# Mutating a nanobody against a Microbacteriaceae DNA-binding protein

The target is a DNA-binding protein from Microbacteriaceae, possibly just one domain of it. The site is mostly loops, including a proline-rich turn and a stretch bearing tryptophans. The binder is a nanobody (VHH).

Target sequence: MPEPVDFGAEVAAVVRAIPPAHVMTYGDVAAVLGSRASRAVGKVMAHEGSDLPWWRVVRSGGLPPVHHEARALEQYRVEGTPLRWSRDGASWRLDMRRARWSPSGDGWTDDGPPDEPDEPDGLGG

Starting nanobody: EVQLVESGGGLVQTGDSLRLSCAASGSIGIIGEMAWFRQAPGKQRELVARVTDALLPYYADFAKVRFTISRDTAKQTVYLQMSSLRPEDTAVYYCAVKIRGRSYWGQGTQVTVSS

Folding the sequences together gives this model.
């Protein structure tokens, strides 16, 4: 249903449920609400996102919100959100295999050795 | 390293209740989700219930009515209250947590429900 009575409130509820160190794409949020309109989710985030964990909603392919990359990175480091760094360390994106979250709980996997990175500062323990 | 200690399993009769507990310890970052899975003989492991750091629960269809997941954030412990147990609930129940996008699993605790 693309136009529920309070679409913004529904978007906010989904976004607030995303746990720390996890993300959803704009499309993921839209799909949870039965909508194909990820742009509508983007509009809600732009309008009402300041009180939400906005860094946990990302673009396809694990790209952080446009114009807020440095601020998002600060949050990802605080929360320990898995990132993938380029070979030279100059660029990064979200490690979607590990960070992507679903309210239905279907994202539980064993993330095996290839993503046990020597990441700077981000490792637990 | 993260360690998970499950307890509360055992042998009970049809219609009984049982409460499982799982405490997380070790080098712990923020635990984003805590969950219970089960694996019956000859079957694949399946989600029973999951609860987020915001205490938002999710239940598999078979668990929605009879089971309740809860979480004590101060103790880093997740519980599964199981009611009206049936022989088909017989399984090894596994605790799982997500920390920094990684899943960690307990050793499992056996629940056996007799007729």
């Amino acid at each position: 249903m693309p136009e529920p009575v309070d679409f913004g409130a529904e978007v906010a509820a989904v976004v607030r449920a995303i746990p720390p160190a996890h993300v959803m794409t704009y499309g993921d949020v839209a799909a949870v609400l039965g909508s194909r309109a990820s742009r509508a989710v983007g509009k809600v985030m732009a309008h009402e996102g300041s009180d939400l964990p906005w860094w946990r909603v990302v673009r396809s392919g694990g790209l952080p919100p446009v114009h807020h990359e440095a601020r998002a990175l600060e949050q990802y480091r605080v929360e320990g959100t898995p990132l993938r760094w380029s070979r030279d360390g100059a660029s990064w994106r979200l490690d979607m295999r590990r960070a992507r979250w679903s309210p239905s709980g279907d994202g539980w996997t064993d993330d095996g050795p290839p993503d046990e990175p020597d990441e700077p500062d981000g490792l637990g323990g | 390293e993260v360690q998970l200690v499950e307890s509360g399993g055992g042998l009970v009769q049809t219609g009984d209740s049982l409460r499982l507990s799982c405490a997380a310890s070790g080098s712990i970052g923020i635990i984003g989700e805590m969950a219970w899975f089960r694996q019956a003989p000859g079957k694949q492991r399946e989600l029973v219930a999951r609860v987020t750091d915001a205490l938002l629960p999710y239940y598999a269809d078979f668990a929605k009515v009879r089971f309740t997941i809860s979480r004590d954030t101060a103790k880093q412990t997740v519980y599964l209250q199981m009611s009206s147990l049936r022989p088909e609930d017989t399984a090894v129940y596994y605790c799982a947590v997500k920390i920094r996008g990684r899943s960690y699993w307990g050793q499992g605790t056996q629940v056996t429900v007799s007729s």

Every structure and outcome here is a computed prediction, with no affinity measurements behind it. Numbering runs sequentially along each chain rather than following an antibody scheme. Mutations are always in the nanobody, and each round builds on, and is compared with, the best design so far.

## Round 1: Thr52 to Trp, Leu56 to Thr, Arg100 to His

In CDR2, Thr52 rests against target Pro19 and Leu56 grazes target Ala17. Arg100, in CDR3, lies against target Gly80. Together, the mutations severely compromise predicted affinity. No reliable binding pose emerges. Tryptophan may be too bulky beside the proline, but any of the three could be responsible.

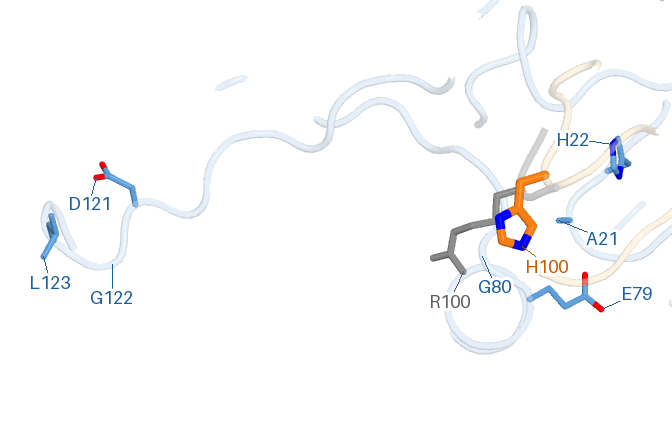
Arg100 to His near target His22, Glu79 and Gly80, with the old side chain gray, the new one orange and target residues blue. In every panel, a dashed line is a polar contact in that particular model; some don't hold up in repeat predictions, and the text doesn't count them.

## Round 2: Ile30 to Leu, Arg50 to His

Ile30, in CDR1, sits against target Pro20, while Arg50, in CDR2, hydrogen-bonds to the backbone of target Pro103. Summary for this pair: a predicted setback. The complex is too uncertain to read contacts from, though histidine may be too short to reach that backbone.

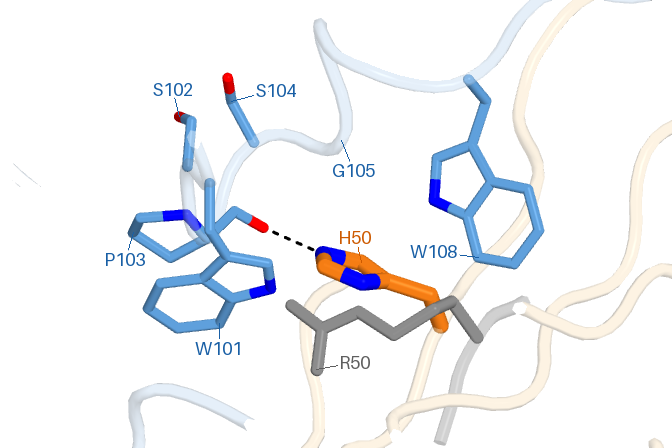
Arg50 to His beside target Ser102, Pro103 and Ser104.

## Round 3: Gly32 to Ser, Ala96 to Ile, Arg102 to Met

Gly32, in CDR1, brushes target Pro19 and Pro20. In CDR3, Ala96 lies against target Trp108, and Arg102 has no consistent partner. The computed outcome is a large loss of binding, with no dependable pose. One possibility is that isoleucine fills space the target's tryptophan needs.

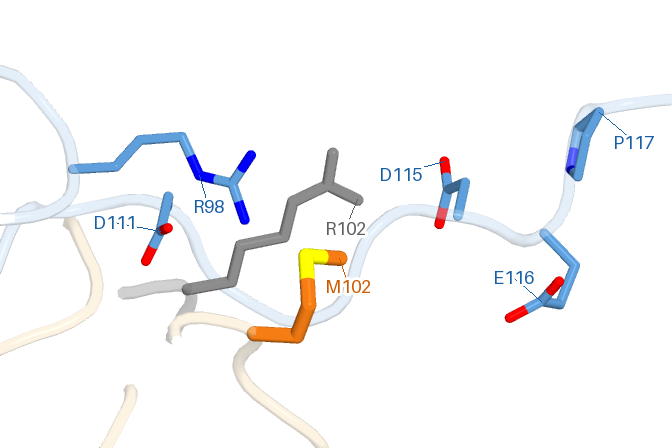
Arg102 to Met near target Arg98 and Asp111.

## Round 4: Gly32 to Pro

Gly32 makes only glancing contact with target Pro19 and Pro20. The Gly32 to Pro mutation sharply reduces predicted affinity, and the nanobody can't be placed with confidence. Proline restricts the backbone and removes its amide hydrogen, so it probably distorts CDR1.

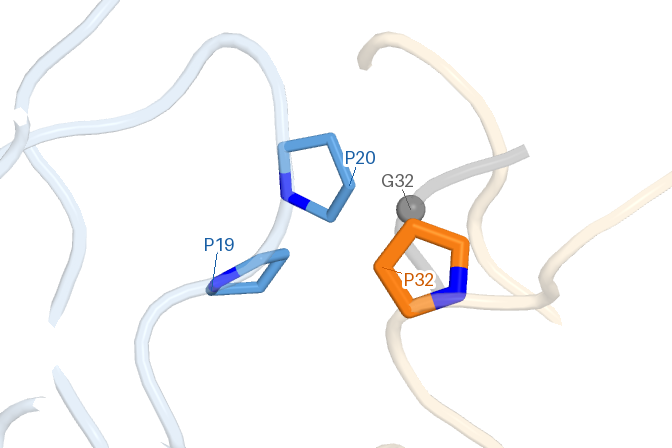
Gly32 to Pro beside target Pro19 and Pro20.

## Round 5: Gly32 to Ser, Arg100 to Gln

Gly32 skims the same target prolines, and Arg100 leans on target Gly80. Summary for these two: a large predicted improvement, and both are carried forward.

Ser32 hydrogen-bonds to the backbone of target Pro20, and Gln100 keeps the contact with target Gly80, although nanobody Asp53 lets go of target Pro19. A small polar residue plausibly anchors CDR1 to the turn, but the mutations share the credit. Ser32 also appears in round 3, which suggests the trouble there comes from its companions.

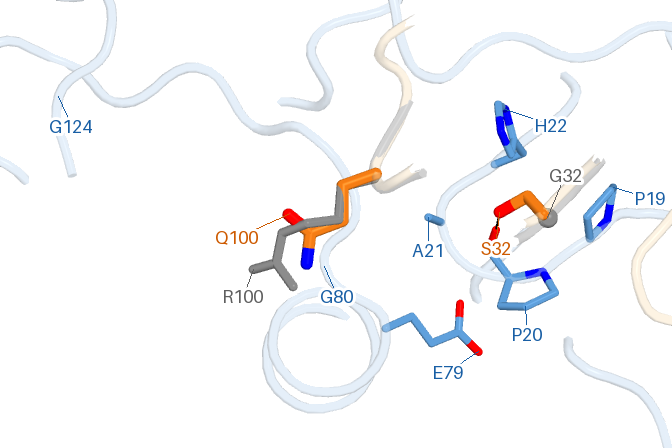
Gly32 to Ser and Arg100 to Gln with target Pro19, Pro20 and Gly80.

## Round 6: Ile30 to Thr, Thr52 to Val

Ile30 covers target Pro20, and Thr52 meets target Pro19. The outcome is a large loss of predicted binding, without a trustworthy pose. Threonine offers a proline ring less nonpolar surface than isoleucine, while valine removes the hydroxyl at position 52. Either could matter.

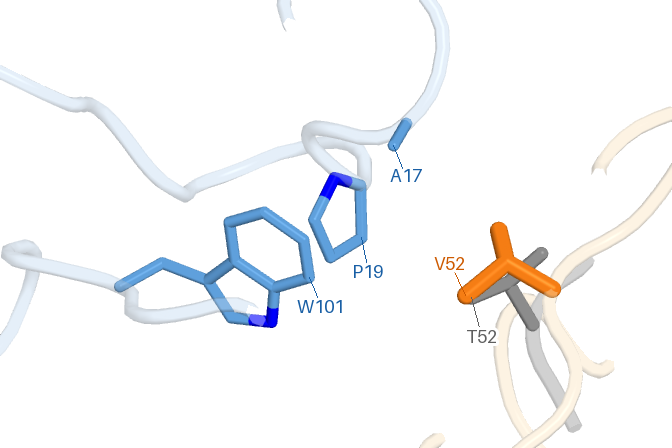
Thr52 to Val near target Ala17, Pro19 and Trp101.

## Round 7: Arg50 to Leu, Tyr58 to Asn, Ala96 to Gly

Arg50 bonds to the backbone of target Pro103, Tyr58 in CDR2 lies on target Ser104, and Ala96 touches target Trp108. These mutations badly compromise modelled affinity, and no clear pose remains. Removing a hydrogen-bond donor, an aromatic ring and a methyl group probably strips too much from one target loop.

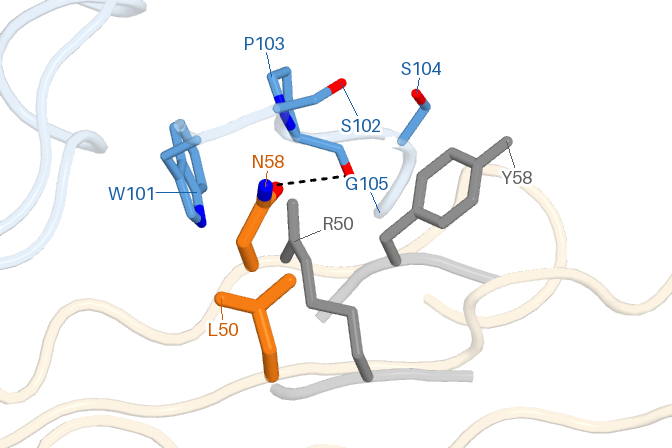
Arg50 to Leu and Tyr58 to Asn along target Trp101 through Gly105.

## Round 8: Ser32 to Gly, Val97 to Leu, Gly101 to Arg

Ser32 bonds to the backbone of target Pro20. In CDR3, Val97 grazes target Trp108, and Gly101 lightly contacts target His22, Pro82 and Arg98. Summary for the trio: a major predicted setback, with the pose unresolved. Losing the serine and adding a positive charge near the target's arginine are both plausible causes.

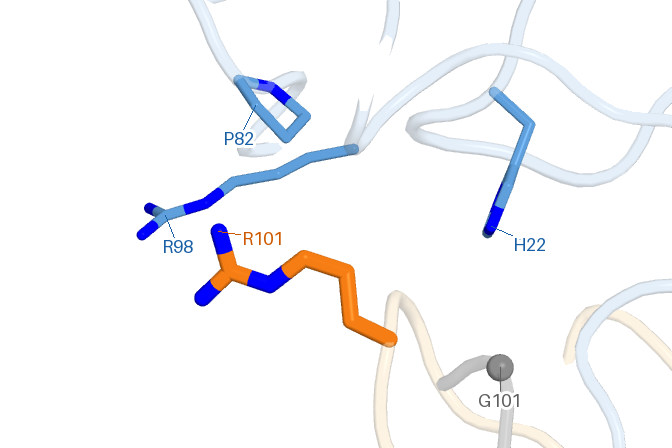
Gly101 to Arg among target His22, Pro82 and Arg98.

## Round 9: Leu56 to Ser, Tyr58 to Gly

Leu56 just reaches target Ala17, and Tyr58 rests on target Ser104. The expected outcome is a large loss of binding.

Neither new residue holds a steady contact, and the pose shifts. Nanobody Leu55 picks up target Ala17, but nanobody Ile30 and Asp53 leave target Pro20, and nanobody Glu33 stops packing against target Trp101. These CDR2 side chains seem to brace the wider interface.

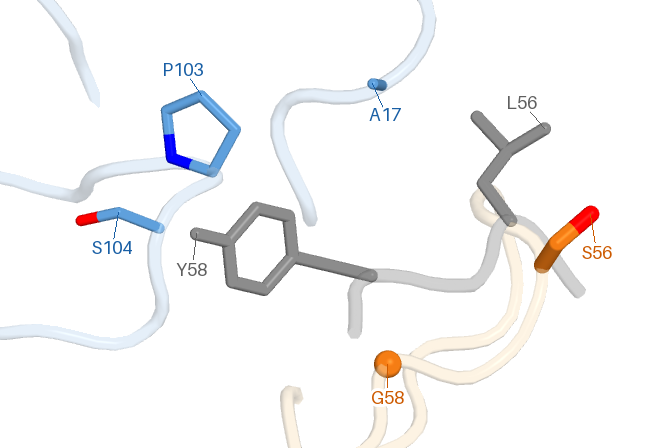
Leu56 to Ser and Tyr58 to Gly with target Ala17, Pro103 and Ser104.

## Round 10: Arg50 to Lys, Tyr58 to Phe, Lys98 to Arg

Arg50 bonds to the backbone of target Pro103, and Tyr58 contacts target Ser104. Lys98, in CDR3, lies against target Trp108 and bonds to the backbone of target Gly107. The mutations boost predicted affinity, and all three are kept.

Lys50 bonds to the backbone at target Ser102 and Ser104, and Phe58 covers target Ser104 and Gly105. Nanobody Arg98 retains the lysine's contacts, packs against target His22 and bonds to the backbone of the target's own Arg98. Nanobody Thr52 loses target Pro19. The donors may now match the loop's carbonyls better, though no mutation is tested alone.

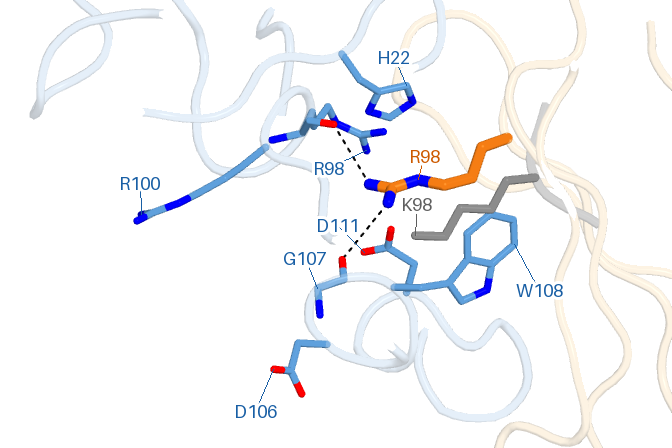
Lys98 to Arg with target His22, Arg98, Gly107 and Trp108.

## Round 11: Phe58 to Asn

Phe58 lies across target Ser104 and Gly105. Summary for Phe58 to Asn: a predicted setback.

Asn58 bonds to the backbone of target Pro103. Nanobody Ser103 and Trp105 gain bonds to the backbone of target Thr109, and that tryptophan trades target Gly112 for Trp108. The new hydrogen bonds apparently don't repay the lost ring, perhaps because polar groups must shed water to form them.

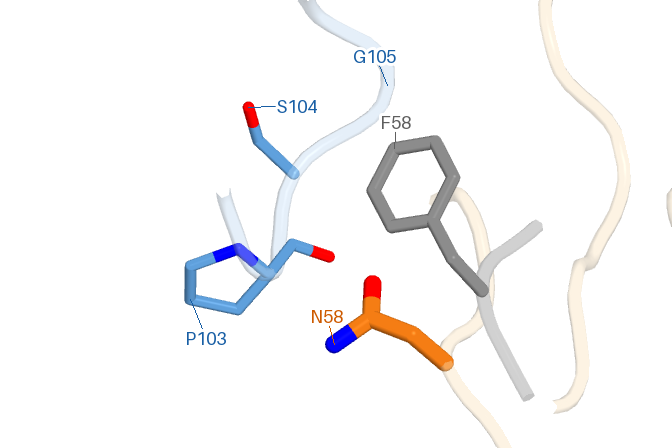
Phe58 to Asn beside target Pro103, Ser104 and Gly105.

## Round 12: Ile30 to Met, Phe58 to Leu, Gln100 to Tyr

Ile30 contacts target Pro20, Phe58 target Ser104 and Gly105, and Gln100 target Gly80. The outcome is a steep drop in computed binding. With no credible pose and three side chains reshaped, the contacts can't explain it.

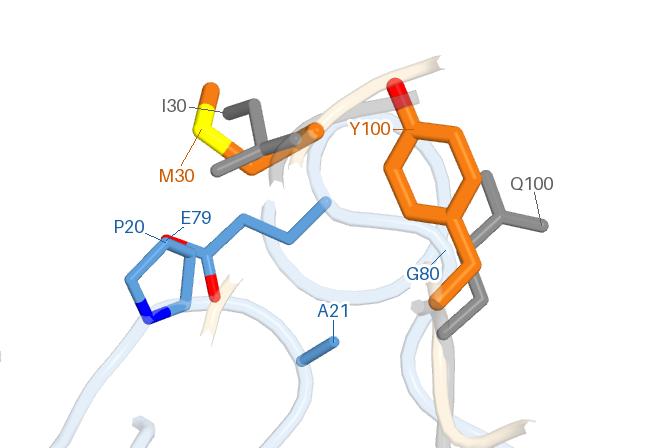
Ile30 to Met and Gln100 to Tyr, laid onto the earlier design's pose, near target Pro20 and Gly80.

## Round 13: Gly101 to Lys

Gly101 sits at the edge of target His22, Pro82 and Arg98. The Gly101 to Lys mutation greatly weakens predicted affinity and leaves the pose undetermined. There may be no room for a long side chain, or CDR3 may need glycine's backbone freedom. Either would also fit round 8.

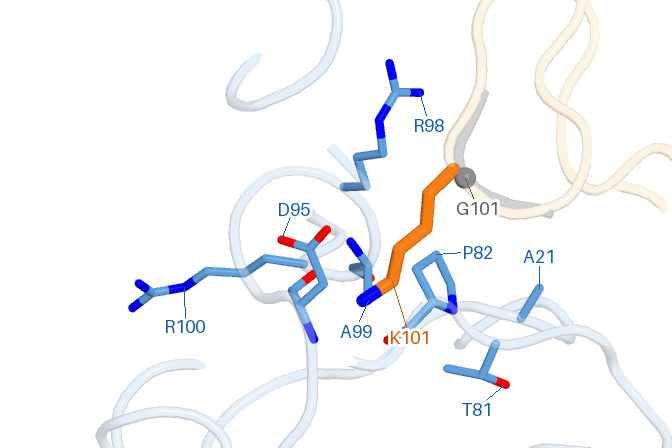
Gly101 to Lys, laid onto the earlier design's pose, near target Pro82 and Arg98.

## Round 14: Phe58 to Gly

Phe58 presents its ring to target Ser104 and Gly105. Summary for Phe58 to Gly: a severe predicted setback, with no settled pose. Deleting the side chain costs more than substituting asparagine, which suggests this position needs to supply surface for the target loop.

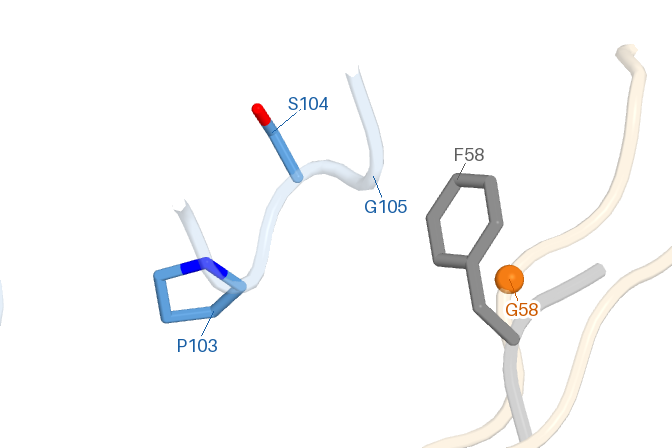
Phe58 to Gly beside target Pro103, Ser104 and Gly105.

## Round 15: Lys50 to Ser, Leu56 to Met, Phe58 to Met

Lys50 bonds to the backbone at target Ser102 and Ser104, Leu56 brushes target Ala17, and Phe58 covers target Ser104 and Gly105. The modelled outcome is a large loss of binding.

Met56 packs against target Ala17 and Met58 against target Pro103 through Gly105, but Ser50 has no stable partner. Nanobody Ser32 swaps its bond from target Pro20 to His22, and nanobody Ser103 bonds to target Thr109. The added packing may fail to offset the missing lysine and ring.

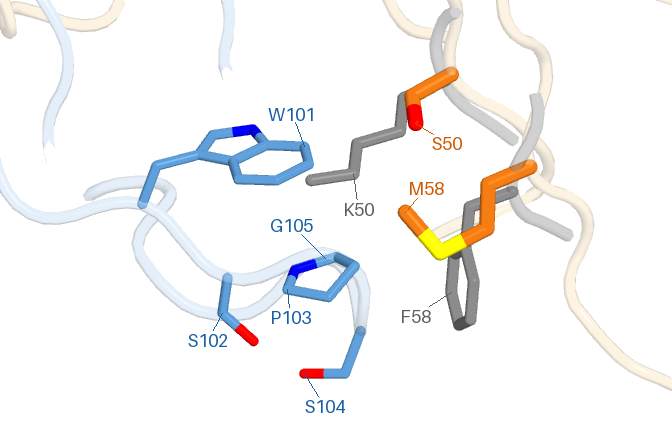
Lys50 to Ser and Phe58 to Met along target Trp101 through Gly105.

## Round 16: Leu56 to Ile

Leu56 has only a marginal contact with target Ala17. The Leu56 to Ile mutation strengthens predicted affinity and joins the best design so far.

Ile56 packs properly against target Ala17. Nanobody Lys50 adds contact with target Pro103, and nanobody Phe58 moves from target Ser104 and Gly105 onto Trp101 and Pro103. Branching nearer the backbone probably seats CDR2 better, giving the phenyl ring more hydrophobic partners.

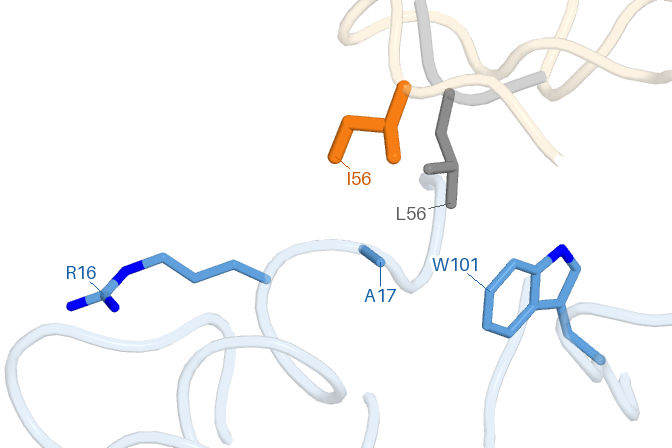
Leu56 to Ile with target Arg16, Ala17 and Trp101.

## Round 17: Gly101 to Glu, Arg102 to Ser, Ser103 to Asp

Gly101 skirts target His22, Pro82 and Arg98. Arg102 lies against target Arg98 despite their like charges, and Ser103, also in CDR3, bonds to the backbone of target Thr109. Summary for this set: a large predicted setback, with no convincing pose. Glycine's loss may be enough, and the added negative charge may also clash with the target's acidic tail.

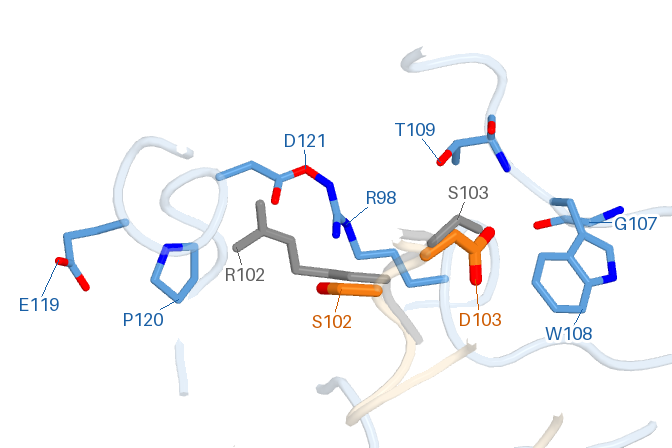
Arg102 to Ser and Ser103 to Asp, laid onto the earlier design's pose, near target Arg98, Thr109 and Glu119.

## Round 18: Arg102 to Lys

Arg102 rests on target Arg98, with their positive charges close together. The outcome of Arg102 to Lys is no real change in predicted binding, so arginine stays. Lys102 keeps the packing without the close charge pairing, suggesting that this repulsion costs little.

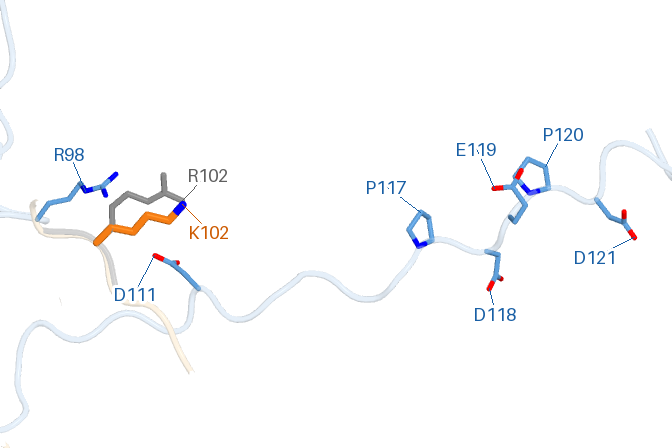
Arg102 to Lys near target Arg98, Asp111 and Glu119.

## Round 19: Glu33 to Trp, Ala96 to Val, Arg98 to Phe

All three residues touch target Trp108. Glu33, in CDR1, also hydrogen-bonds to target Trp101, while nanobody Arg98 contacts target His22 and bonds to the backbone at target Arg98 and Gly107. The mutations heavily compromise predicted affinity, leaving no reliable pose. They probably crowd target Trp108 while removing the hydrogen bonds around it.

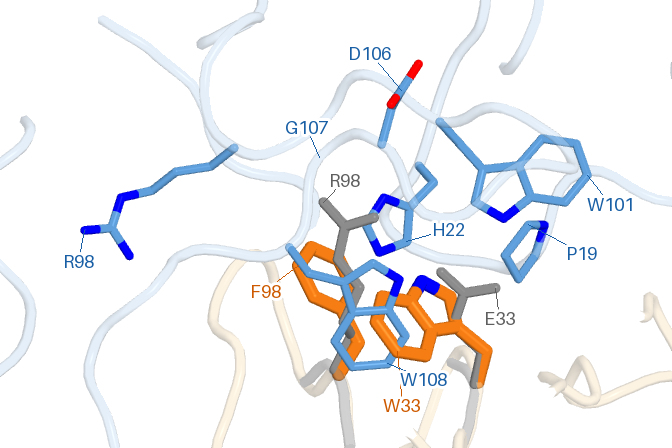
Glu33 to Trp and Arg98 to Phe, laid onto the earlier design's pose, with target His22, Trp101 and Trp108.

## The best design overall

The round 16 design comes out on top, carrying Gly32 to Ser, Arg50 to Lys, Leu56 to Ile, Tyr58 to Phe, Lys98 to Arg and Arg100 to Gln. It is predicted to bind far better than the starting nanobody, with a confidently modelled interface.

Final nanobody: EVQLVESGGGLVQTGDSLRLSCAASGSIGIISEMAWFRQAPGKQRELVAKVTDALIPFYADFAKVRFTISRDTAKQTVYLQMSSLRPEDTAVYYCAVRIQGRSYWGQGTQVTVSS

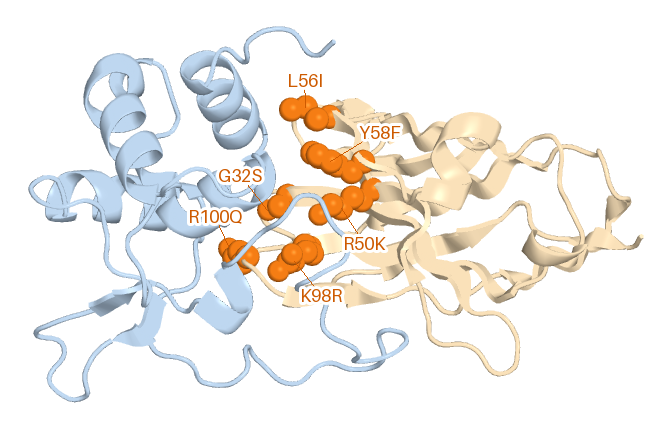
The final complex, with the target pale blue, the nanobody pale orange and side chains that differ from the start as orange spheres.

## What this target wants from a binder

The predictions favor a snug seat for target Trp108, formed by nanobody Glu33, Ala35, Phe37, Ala96, Arg98 and Trp105. Every variant replacing Ala96 fares poorly, though always alongside other mutations. Nearby, nanobody Arg45 forms a salt bridge with target Asp110.

Along that same target loop, they favor long, positively charged donors that reach the backbone, as nanobody Lys50 and Arg98 do, and an aromatic ring at nanobody position 58. Against target Ala17, the preference is for isoleucine at position 56. At target Pro19 and Pro20, it is for nonpolar Ile30 and small, hydrogen-bonding Ser32, a residue whose benefit is seen only together with Gln100.

Nanobody position 102 accepts arginine or lysine. The clearest things to avoid, each predicted to weaken binding on its own, are proline at nanobody position 32, asparagine or glycine at 58, and lysine in place of Gly101. Light contact is no guarantee that a position is free to change.